Client: The target is uS8c, a protein of the small ribosomal subunit, from Karenia; the sequence may cover only one domain.
Target sequence: MMVSDPVSDLFTRIRNAAMRKNKILTVPSTPISRGVAQILFDYNVLDDLQESIELALQKNSPNTLYLSLAYGGGRARTPKLKNIQRLSRPGARKYCKSKRIPRATKGPSILILSTSSGIMTGLQAQKQNLGGEALGYFTC
Starting binder, a nanobody numbered sequentially along its chain: QVQLQESGGGLVQPGGSLRLSCAASGDRFVLTRTGWYRQSPGKQRELVATITGMGTAEHVYSVKGRFTISRENAKNAWYLQMNSLKPEDTGVYYCHARPLVGPDSWGQGTQVTVSS

Modelled complex:
Amino acid sequence: MMVSDPVSDLFTRIRNAAMRKNKILTVPSTPISRGVAQILFDYNVLDDLQESIELALQKNSPNTLYLSLAYGGGRARTPKLKNIQRLSRPGARKYCKSKRIPRATKGPSILILSTSSGIMTGLQAQKQNLGGEALGYFTC
Amino acid sequence: QVQLQESGGGLVQPGGSLRLSCAASGDRFVLTRTGWYRQSPGKQRELVATITGMGTAEHVYSVKGRFTISRENAKNAWYLQMNSLKPEDTGVYYCHARPLVGPDSWGQGTQVTVSS
Repeated sequence: MMVSDPVSDLFTRIRNAAMRKNKILTVPSTPISRGVAQILFDYNVLDDLQESIELALQKNSPNTLYLSLAYGGGRARTPKLKNIQRLSRPGARKYCKSKRIPRATKGPSILILSTSSGIMTGLQAQKQNLGGEALGYFTC
Repeated sequence: QVQLQESGGGLVQPGGSLRLSCAASGDRFVLTRTGWYRQSPGKQRELVATITGMGTAEHVYSVKGRFTISRENAKNAWYLQMNSLKPEDTGVYYCHARPLVGPDSWGQGTQVTVSS
């Protein structure tokens, strides 16, 4: 059975990995997962981010992302990720025009959008005067 | 936009050694694959070696055992140690980076000449 909402699955896997305090989460590398992971890395939710890449001498291997989750120091190891939630879904897509991204502000909640120029935060989309599908948000 | 700067090229006698360095700068980025290419006179640019952020390295057959690629993720830098250099290694060496998101980046090139 194919996953009906790969973005929701991605967010859930990230949330569960942080809750379990796993160091590494692996996910399939797709344009959406790469974009989301880059944003999480930019916000220090991840302390490392790598992709298994087919080198020139190998071919036809699917790429995998390795997300290294960041935790606070000491033995408590509190996740840097506080929350990540899905907004848009296949049966109820949510779109934002660029001037209507006031909910995508800097602070505890960071909006993740899919735009014609790729996956970006609400702040980035607003700065570029772009709208798009509101995939979800996270706090860290 | 990742900007790359090579260093370490020069003139060396056959059998000698050189160490090339590449430094990446710019906005925050993740480099998933980094490497070195070279271009000999009259030929197309060809791969020499690549290394991922996880440390997986690959070298083309003609340089295996003589060249070693390495990478320091904390410094956004990678290196090519070239030992036992031969005249056929002469060319312009370019560092290369593939970010996770965005277009590949190339350095301006550094000349390596192996000649008596």
Which part of the target is in play?

Consultant: A patch joining a helix (Arg34 to Asp42), a strand (Leu49 to Ser52) and the loop after it (Ile53 to Gln58), with Leu65 and Tyr66 alongside. It mixes greasy side chains with polar and charged ones. Every structure and every verdict on binding here is computed; nothing has been measured.

Client: The first trial puts methionine in place of Arg28 and glutamine in place of Leu31, both in the binder's CDR1. The starting binder has no reliable predicted placement, so their old contacts are unknown. What would you expect?

Consultant: Weaker predicted binding, so the starting binder remains the current lead. The variant has no dependable placement either, so contacts can't explain the result.

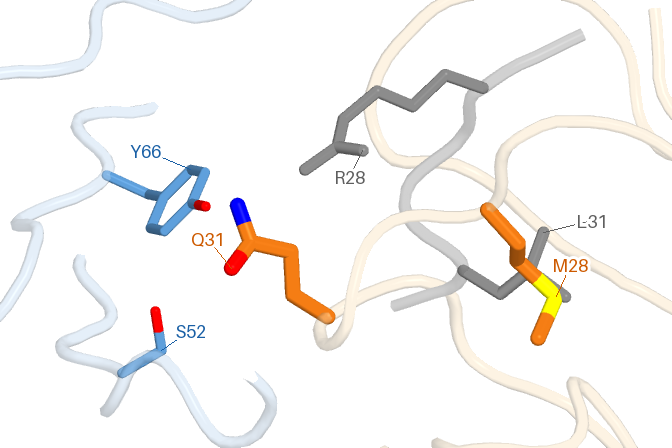
Methionine in place of Arg28 and glutamine in place of Leu31, near the target's Ser52 and Tyr66; old side chains are gray, new ones orange and target residues blue. In every panel, a dashed line is a polar contact in that particular model; the description keeps to bonds found in a majority of the models.

Client: Next, serine in place of Thr32 in CDR1, a single mutation, again with no readable old contacts. Does the binder attach better than before?

Consultant: Yes, far better, by prediction, and serine is carried forward. Ser32 now hydrogen-bonds to the target's Glu51 and rests against it. Serine keeps threonine's hydroxyl but is smaller, which may ease the fit.

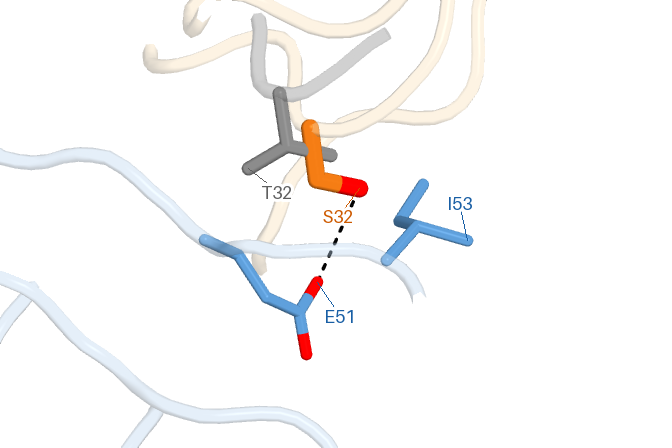
Serine in place of Thr32, beside the target's Glu51 and Ile53.

Client: The next trial pairs lysine in place of Arg28 with phenylalanine in place of Leu100 in CDR3. Arg28 hydrogen-bonds to the target's Asn44 and Phe41 backbone, and lies against Phe41. Leu100 sits against Arg34, Leu49, Glu51 and Leu65. Is this variant a weaker or stronger partner?

Consultant: Much weaker, the predictions say, and the current lead stands. No reliable placement survives. Phenylalanine may be too bulky for leucine's place, but the pair doesn't show which mutation is at fault.

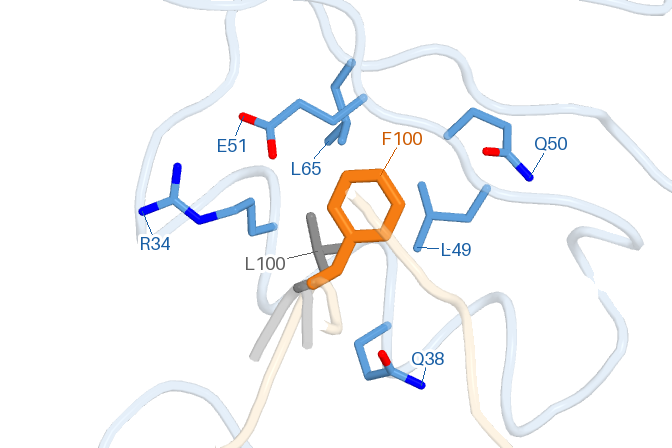
Phenylalanine in place of Leu100, among the target's Arg34, Gln38, Leu49, Gln50, Glu51 and Leu65.

Client: Now lysine in place of Gly53 in CDR2, with alanine in place of Val101 in CDR3. Gly53 only grazes the target's Gln50, while Val101 sits against Arg34 and Gln38. Is this favourable?

Consultant: No, strongly unfavourable in the computed ranking, so neither is kept. The placement again becomes unreliable. Alanine offers less greasy surface than valine, a possible cause, though the bulky, charged lysine could equally be responsible.

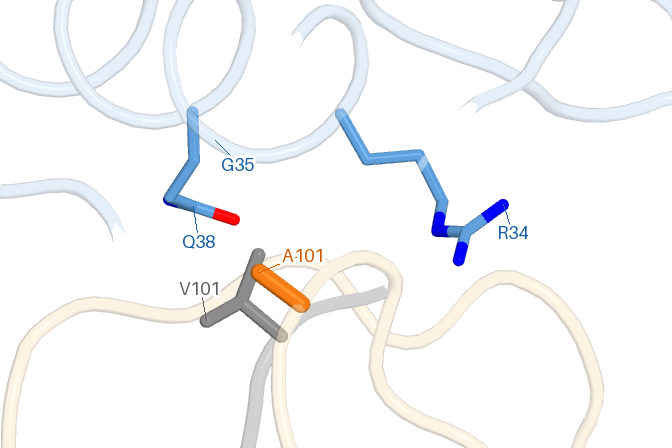
Alanine in place of Val101, near the target's Arg34, Gly35 and Gln38.

Client: Three mutations together: lysine in place of Arg28, leucine in place of Arg33 (CDR1) and valine in place of Met54 (CDR2). Arg28 has the contacts already described, Arg33 lies against the target's Ile53, and Met54 against Gln50 and Tyr66. What would you expect?

Consultant: Far stronger predicted binding; all three are carried forward. Lys28 keeps arginine's contacts and Leu33 stays on Ile53, while Val54 touches the target's Ser52 and Tyr66. Nearby, Thr52 and Glu58 now reach Leu55, and Glu58 bonds to the backbone of Ala56. Greasy leucine probably suits Ile53 better than charged arginine, but the trial can't divide the credit.

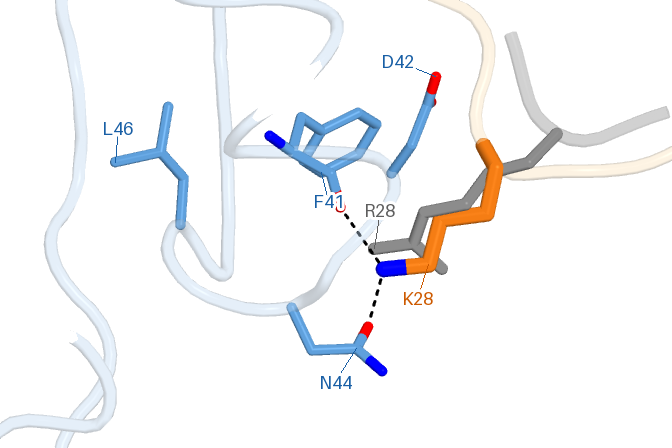
Lysine in place of Arg28, near the target's Phe41, Asp42, Asn44 and Leu46.

Client: From there, phenylalanine in place of Val54, glutamine in place of Glu58 and isoleucine in place of Leu100. Val54 touches the target's Ser52 and Tyr66. Glu58 rests on Leu55 and Leu57 and bonds to the backbone of Ala56 and Leu57. Leu100 meets Arg34, Leu49 and Glu51. Does it attach better?

Consultant: No, less well, by prediction, and the current lead stays. Phe54 adds Gln50 to its contacts, but Gln58 keeps only Leu55, and Ile100 loses Glu51. Binder residues Thr52 and Thr56 also leave Leu55. The lost hydrogen bonds at position 58 are a plausible cause, not an isolated one.

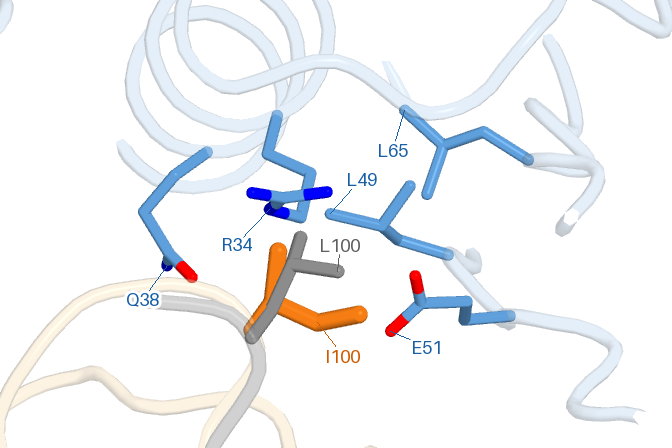
Isoleucine in place of Leu100, near the target's Arg34, Gln38, Leu49, Glu51 and Leu65.

Client: A single mutation next: leucine in place of Val30 in CDR1, which nestles against the target's Phe41 and Leu49. Weaker or stronger?

Consultant: Much weaker, it appears from the predictions, so valine stays. The placement is no longer reliable. Leucine is just as greasy but larger, so a tight fit is the likely issue.

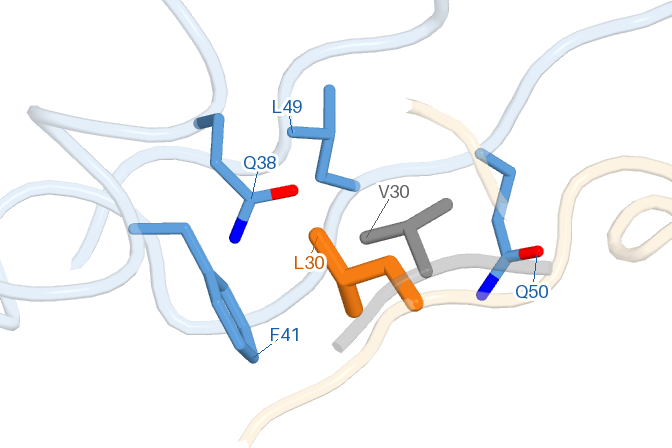
Leucine in place of Val30, near the target's Gln38, Phe41, Leu49 and Gln50.

Client: Then isoleucine in place of both Phe29 (CDR1) and Leu100. Phe29 merely brushes the target's Gln38 and Phe41; Leu100 meets Arg34, Leu49 and Glu51. A favourable pair?

Consultant: Yes, favourable by prediction, and both are carried forward. Ile29 still brushes Phe41. Ile100 trades Glu51 for the target's Leu65, a greasy neighbour that may suit it better. Glu58 also gains contact with Ala56. The two changes aren't separated.

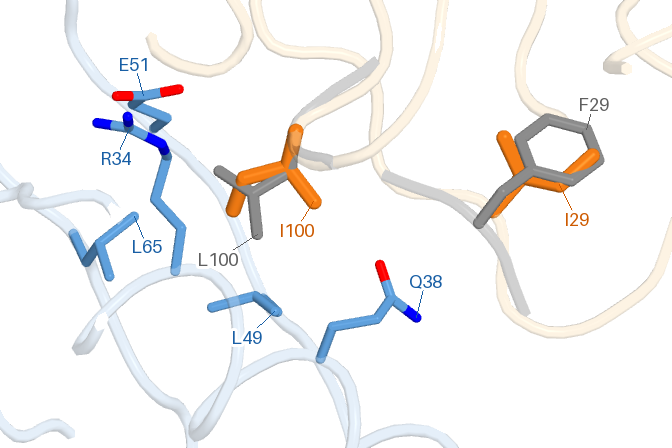
Isoleucine in place of Leu100 and Phe29, near the target's Arg34, Gln38, Leu49, Glu51 and Leu65.

Client: Now asparagine in place of Leu33, methionine in place of Thr50 (CDR2) and glutamine in place of Glu58. Leu33 sits on the target's Ile53 and Thr50 skims Leu55. Glu58 rests on Leu55, Ala56 and Leu57, bonding to the backbone of the last two. What would you expect?

Consultant: Weaker predicted binding; the current lead holds. Asn33 stays on Ile53, Met50 gains a firmer hold on Leu55, and Thr52 reaches Ile53. Gln58, however, keeps only Leu55. Losing its hydrogen bonds may outweigh the gains.

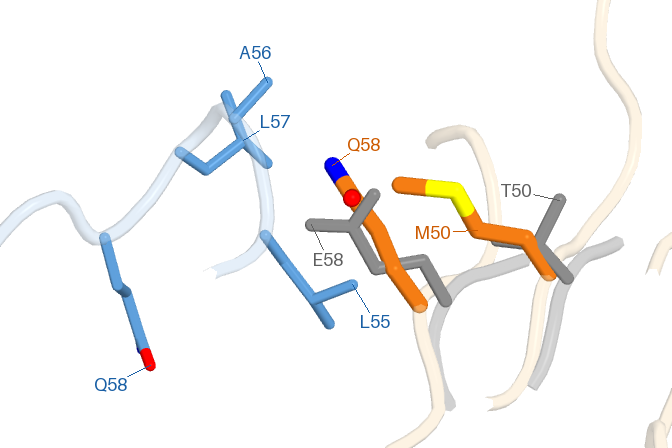
Glutamine in place of Glu58 and methionine in place of Thr50, near the target's Leu55, Ala56, Leu57 and Gln58.

Client: Phenylalanine in place of Leu31 (CDR1) and methionine in place of Leu33 come next. Leu31 skims the target's Gln50; Leu33 rests on Ile53. Better than before?

Consultant: No, far worse in the predictions, and neither is kept. Phe31 has no steady contact. Met33 touches both Ile53 and Leu55, and Ser32 meets Ile53, but Glu58 loses its contacts with Leu57. That loss may contribute; the contacts don't clearly explain so large a drop.

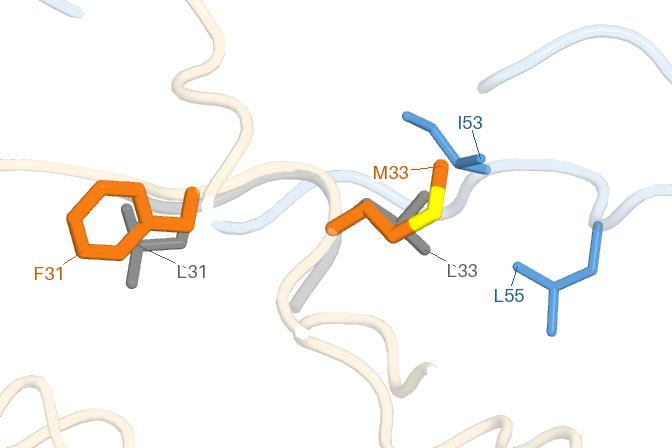
Methionine in place of Leu33 and phenylalanine in place of Leu31, near the target's Ile53 and Leu55.

Client: Proline in place of both Ser32 and Leu33, plus alanine in place of Gly53. Ser32 bonds to and rests against the target's Glu51, Leu33 sits on Ile53, and Gly53 grazes Gln50 and Glu51. Weaker or stronger?

Consultant: Much weaker, by prediction, so the current lead is unchanged. No reliable placement remains. Proline stiffens the chain and cannot replace serine's hydroxyl, a likely problem, though alanine's share is unknown.

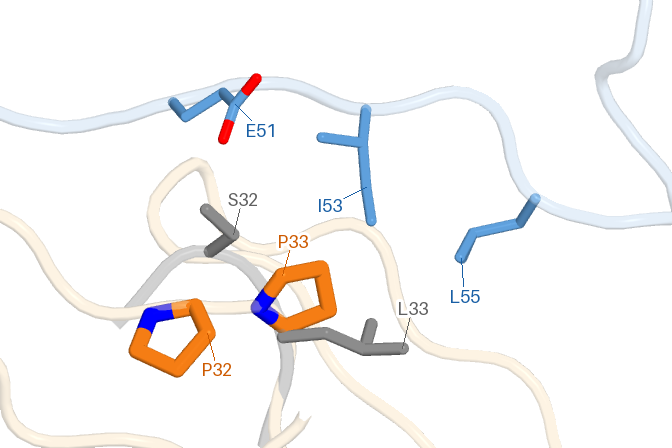
Proline in place of Leu33 and Ser32, near the target's Glu51, Ile53 and Leu55.

Client: Phenylalanine in place of Leu31, tyrosine in place of Leu33 and isoleucine in place of Thr50. The old residues graze the target's Gln50, rest on Ile53 and skim Leu55, respectively. Is that favourable?

Consultant: No, very unfavourable in the computed ranking; none is retained. Phe31 and Tyr33 keep their predecessors' contacts, and Ile50 skims Ala56 instead. Elsewhere, Lys28 loses its backbone's hydrogen bond to Gln38, Thr56 leaves Leu55, and Glu58 loses its bond to Ala56. The larger ring at position 33 may disturb its surroundings.

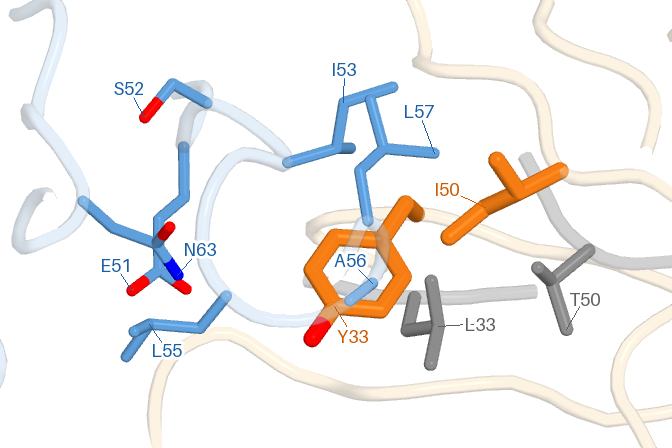
Tyrosine in place of Leu33 and isoleucine in place of Thr50, near the target's Glu51, Ser52, Ile53, Leu55, Ala56, Leu57 and Asn63.

Client: In CDR2, threonine in place of Gly53, asparagine in place of Thr56 and aspartate in place of Glu58. Gly53 grazes the target's Gln50 and Glu51, Thr56 rests on Leu55, and Glu58 holds Leu55, Ala56 and Leu57 as before. What would you expect?

Consultant: Weaker predicted binding, leaving the current lead in place. Thr53 gains a hydrogen bond to the backbone of Glu51, and Thr52 reaches Ile53. But Asn56 only skims Ile53 and Glu54, Asp58 just grazes Leu55, and Val54 loses Ser52 and Tyr66. Aspartate has glutamate's charge on a shorter side chain, so reach may matter.

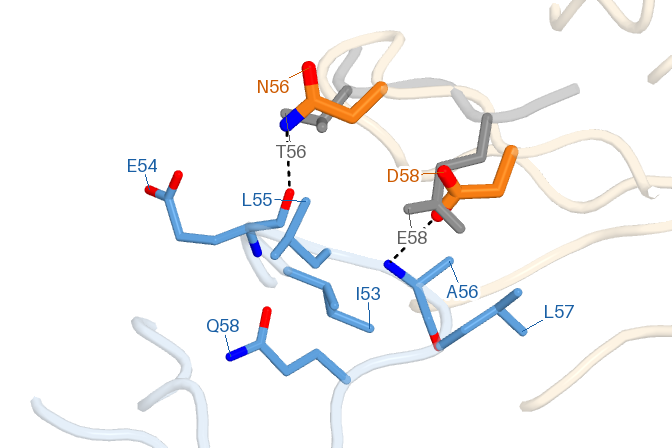
Aspartate in place of Glu58 and asparagine in place of Thr56, near the target's Ile53, Glu54, Leu55, Ala56, Leu57 and Gln58.

Client: Leucine in place of Ala57 (CDR2) and valine in place of Ile100. Ala57 skims the target's Leu55; Ile100 rests on Arg34, Leu49 and Leu65. Does it attach better?

Consultant: No, about as before, by prediction, and the current lead is retained. Leu57 still skims Leu55, while Val100 keeps only Arg34. Why the narrower contact costs so little isn't clear.

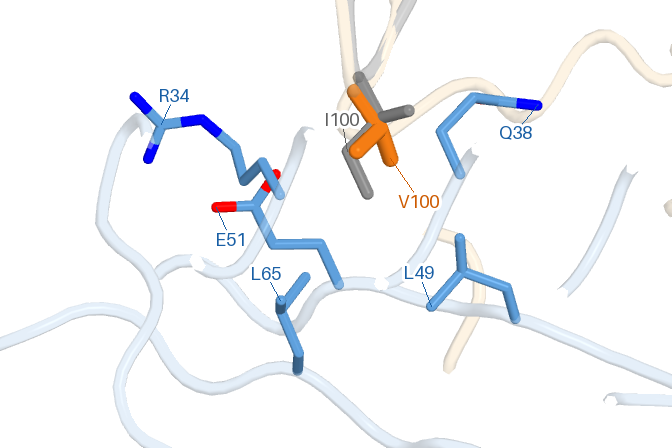
Valine in place of Ile100, near the target's Arg34, Gln38, Leu49, Glu51 and Leu65.

Client: Tyrosine in place of Lys28 and tryptophan in place of Thr50. Lys28 bonds through its backbone to the target's Gln38, and through its side chain to Asn44 and the Phe41 backbone, resting on Phe41 and Asp42. Thr50 skims Leu55. Weaker or stronger?

Consultant: Much weaker, the predictions suggest; lysine and threonine stay. Tyr28 keeps Gln38 and Phe41 contacts but loses the side-chain hydrogen bonds and Asp42. Trp50 rests on Leu55, while Thr52 and Thr56 leave it and Glu58 loses its bond to Ala56. Tyrosine lacks the positive charge that suits Asp42, one possible reason.

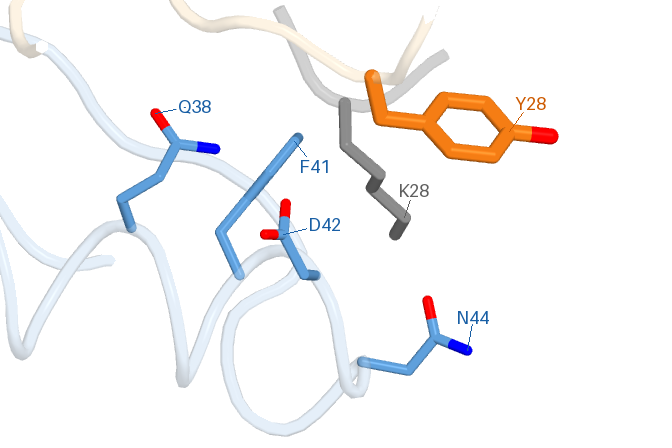
Tyrosine in place of Lys28, near the target's Gln38, Phe41, Asp42 and Asn44.

Client: Phenylalanine in place of Ser32, methionine in place of Val54 and glutamine in place of Glu58. Ser32 holds the target's Glu51, Val54 touches Ser52 and Tyr66, and Glu58 keeps its usual contacts. Favourable?

Consultant: No, unfavourable by prediction, so none is adopted. The binder shifts on the target: Phe32 only grazes Gln50, Met54 moves to Asp48 and Gln50, and Lys28 loses Gln38 and Phe41. Gln58 finds new hydrogen bonds to Ser52 and the backbone of Ile53 and Leu55. Phenylalanine can't replace serine's hydrogen bond to Glu51, which may hurt.

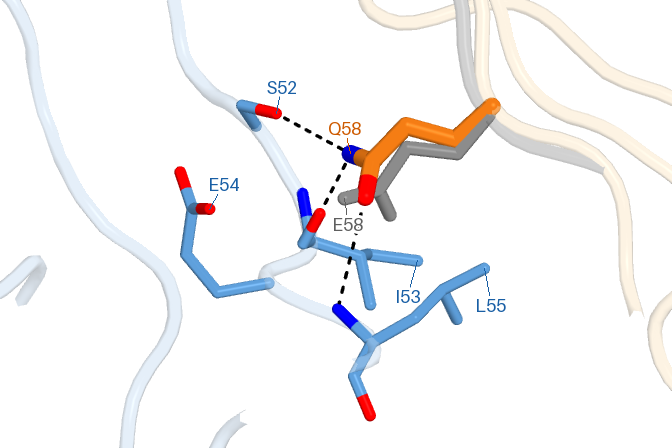
Glutamine in place of Glu58, near the target's Ser52, Ile53, Glu54 and Leu55.

Client: Serine in place of Leu31 and valine in place of Glu58. Leu31 skims the target's Gln50; Glu58 has its usual contacts with Leu55, Ala56 and Leu57. What would you expect?

Consultant: Far weaker predicted binding; the current lead stays. The binder shifts again. Ser31 grazes Phe41, Leu49 and Gln50, Val58 rests on Ile53, and Lys28 loses Gln38 and Phe41. The binder's Arg98 gains a salt bridge to Glu51. Valine cannot make glutamate's side-chain hydrogen bonds, a likely cost.

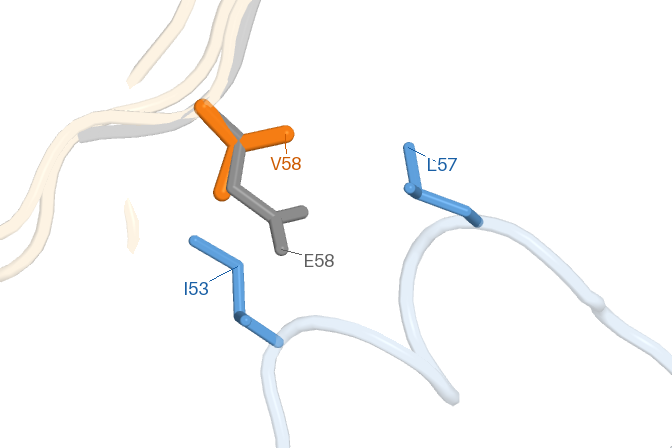
Valine in place of Glu58, near the target's Ile53 and Leu57.

Client: Arginine in place of Lys28, phenylalanine in place of Ile29 and leucine in place of Ile100. Lys28 has the contacts just described for it, Ile29 brushes the target's Phe41, and Ile100 meets Arg34, Leu49 and Leu65. Better than before?

Consultant: No, less well, by prediction, and the current lead remains. Arg28 keeps Asn44 and Phe41 and adds the Leu46 backbone, but loses Gln38 and Asp42. Phe29 has no steady contact; Leu100 swaps Leu65 for Glu51. The contacts are too evenly traded to name a cause.

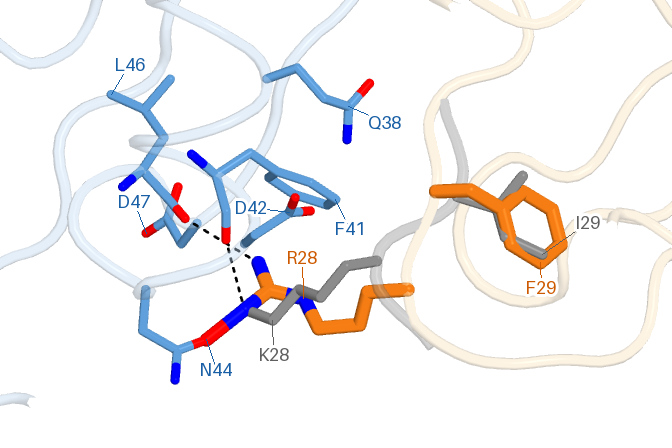
Arginine in place of Lys28 and phenylalanine in place of Ile29, near the target's Gln38, Phe41, Asp42, Asn44, Leu46 and Asp47.

Client: Which design finishes as the overall best?

Consultant: The one with Lys28, Ile29, Ser32, Leu33, Val54 and Ile100, predicted to bind far better than the starting binder.
Final binder: QVQLQESGGGLVQPGGSLRLSCAASGDKIVLSLTGWYRQSPGKQRELVATITGVGTAEHVYSVKGRFTISRENAKNAWYLQMNSLKPEDTGVYYCHARPIVGPDSWGQGTQVTVSS

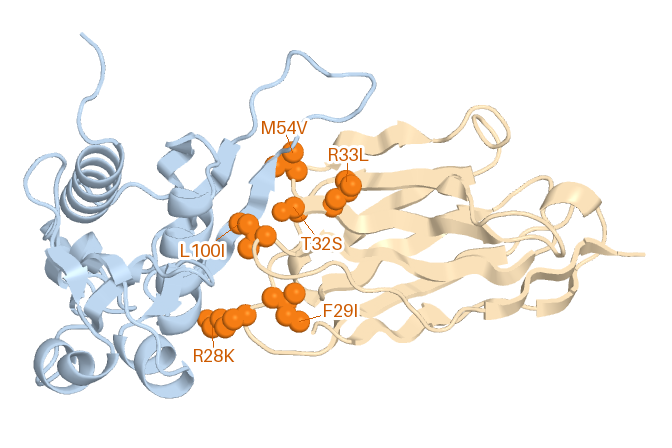
The whole final complex, with the target pale blue, the binder pale orange and the side chains that differ from the start as orange spheres.

Client: So what does this target want from a binder?

Consultant: The predictions favor a small hydroxyl side chain at 32, facing the target's Glu51, and valine at 30, against Phe41 and Leu49. Those two lessons rest on single mutations. The others come from mixed trials, so hold them more loosely. Position 28 wants a long, positive side chain for Asn44 and the Phe41 backbone. Position 33 seems to want leucine on Ile53; other residues kept that contact yet came with weaker predictions, so contact alone isn't enough. At 58, keep glutamate: glutamine, aspartate and valine all appeared only in weaker variants. Threonines at 52 and 56 and valine at 54 complete the CDR2 surface. Position 100 accepts medium-sized greasy side chains, and valine at 101 covers Arg34 and Gln38. Avoid proline at 32 and 33, and be wary of bulky aromatics at 32, 33 and 100, or any side chain at 53.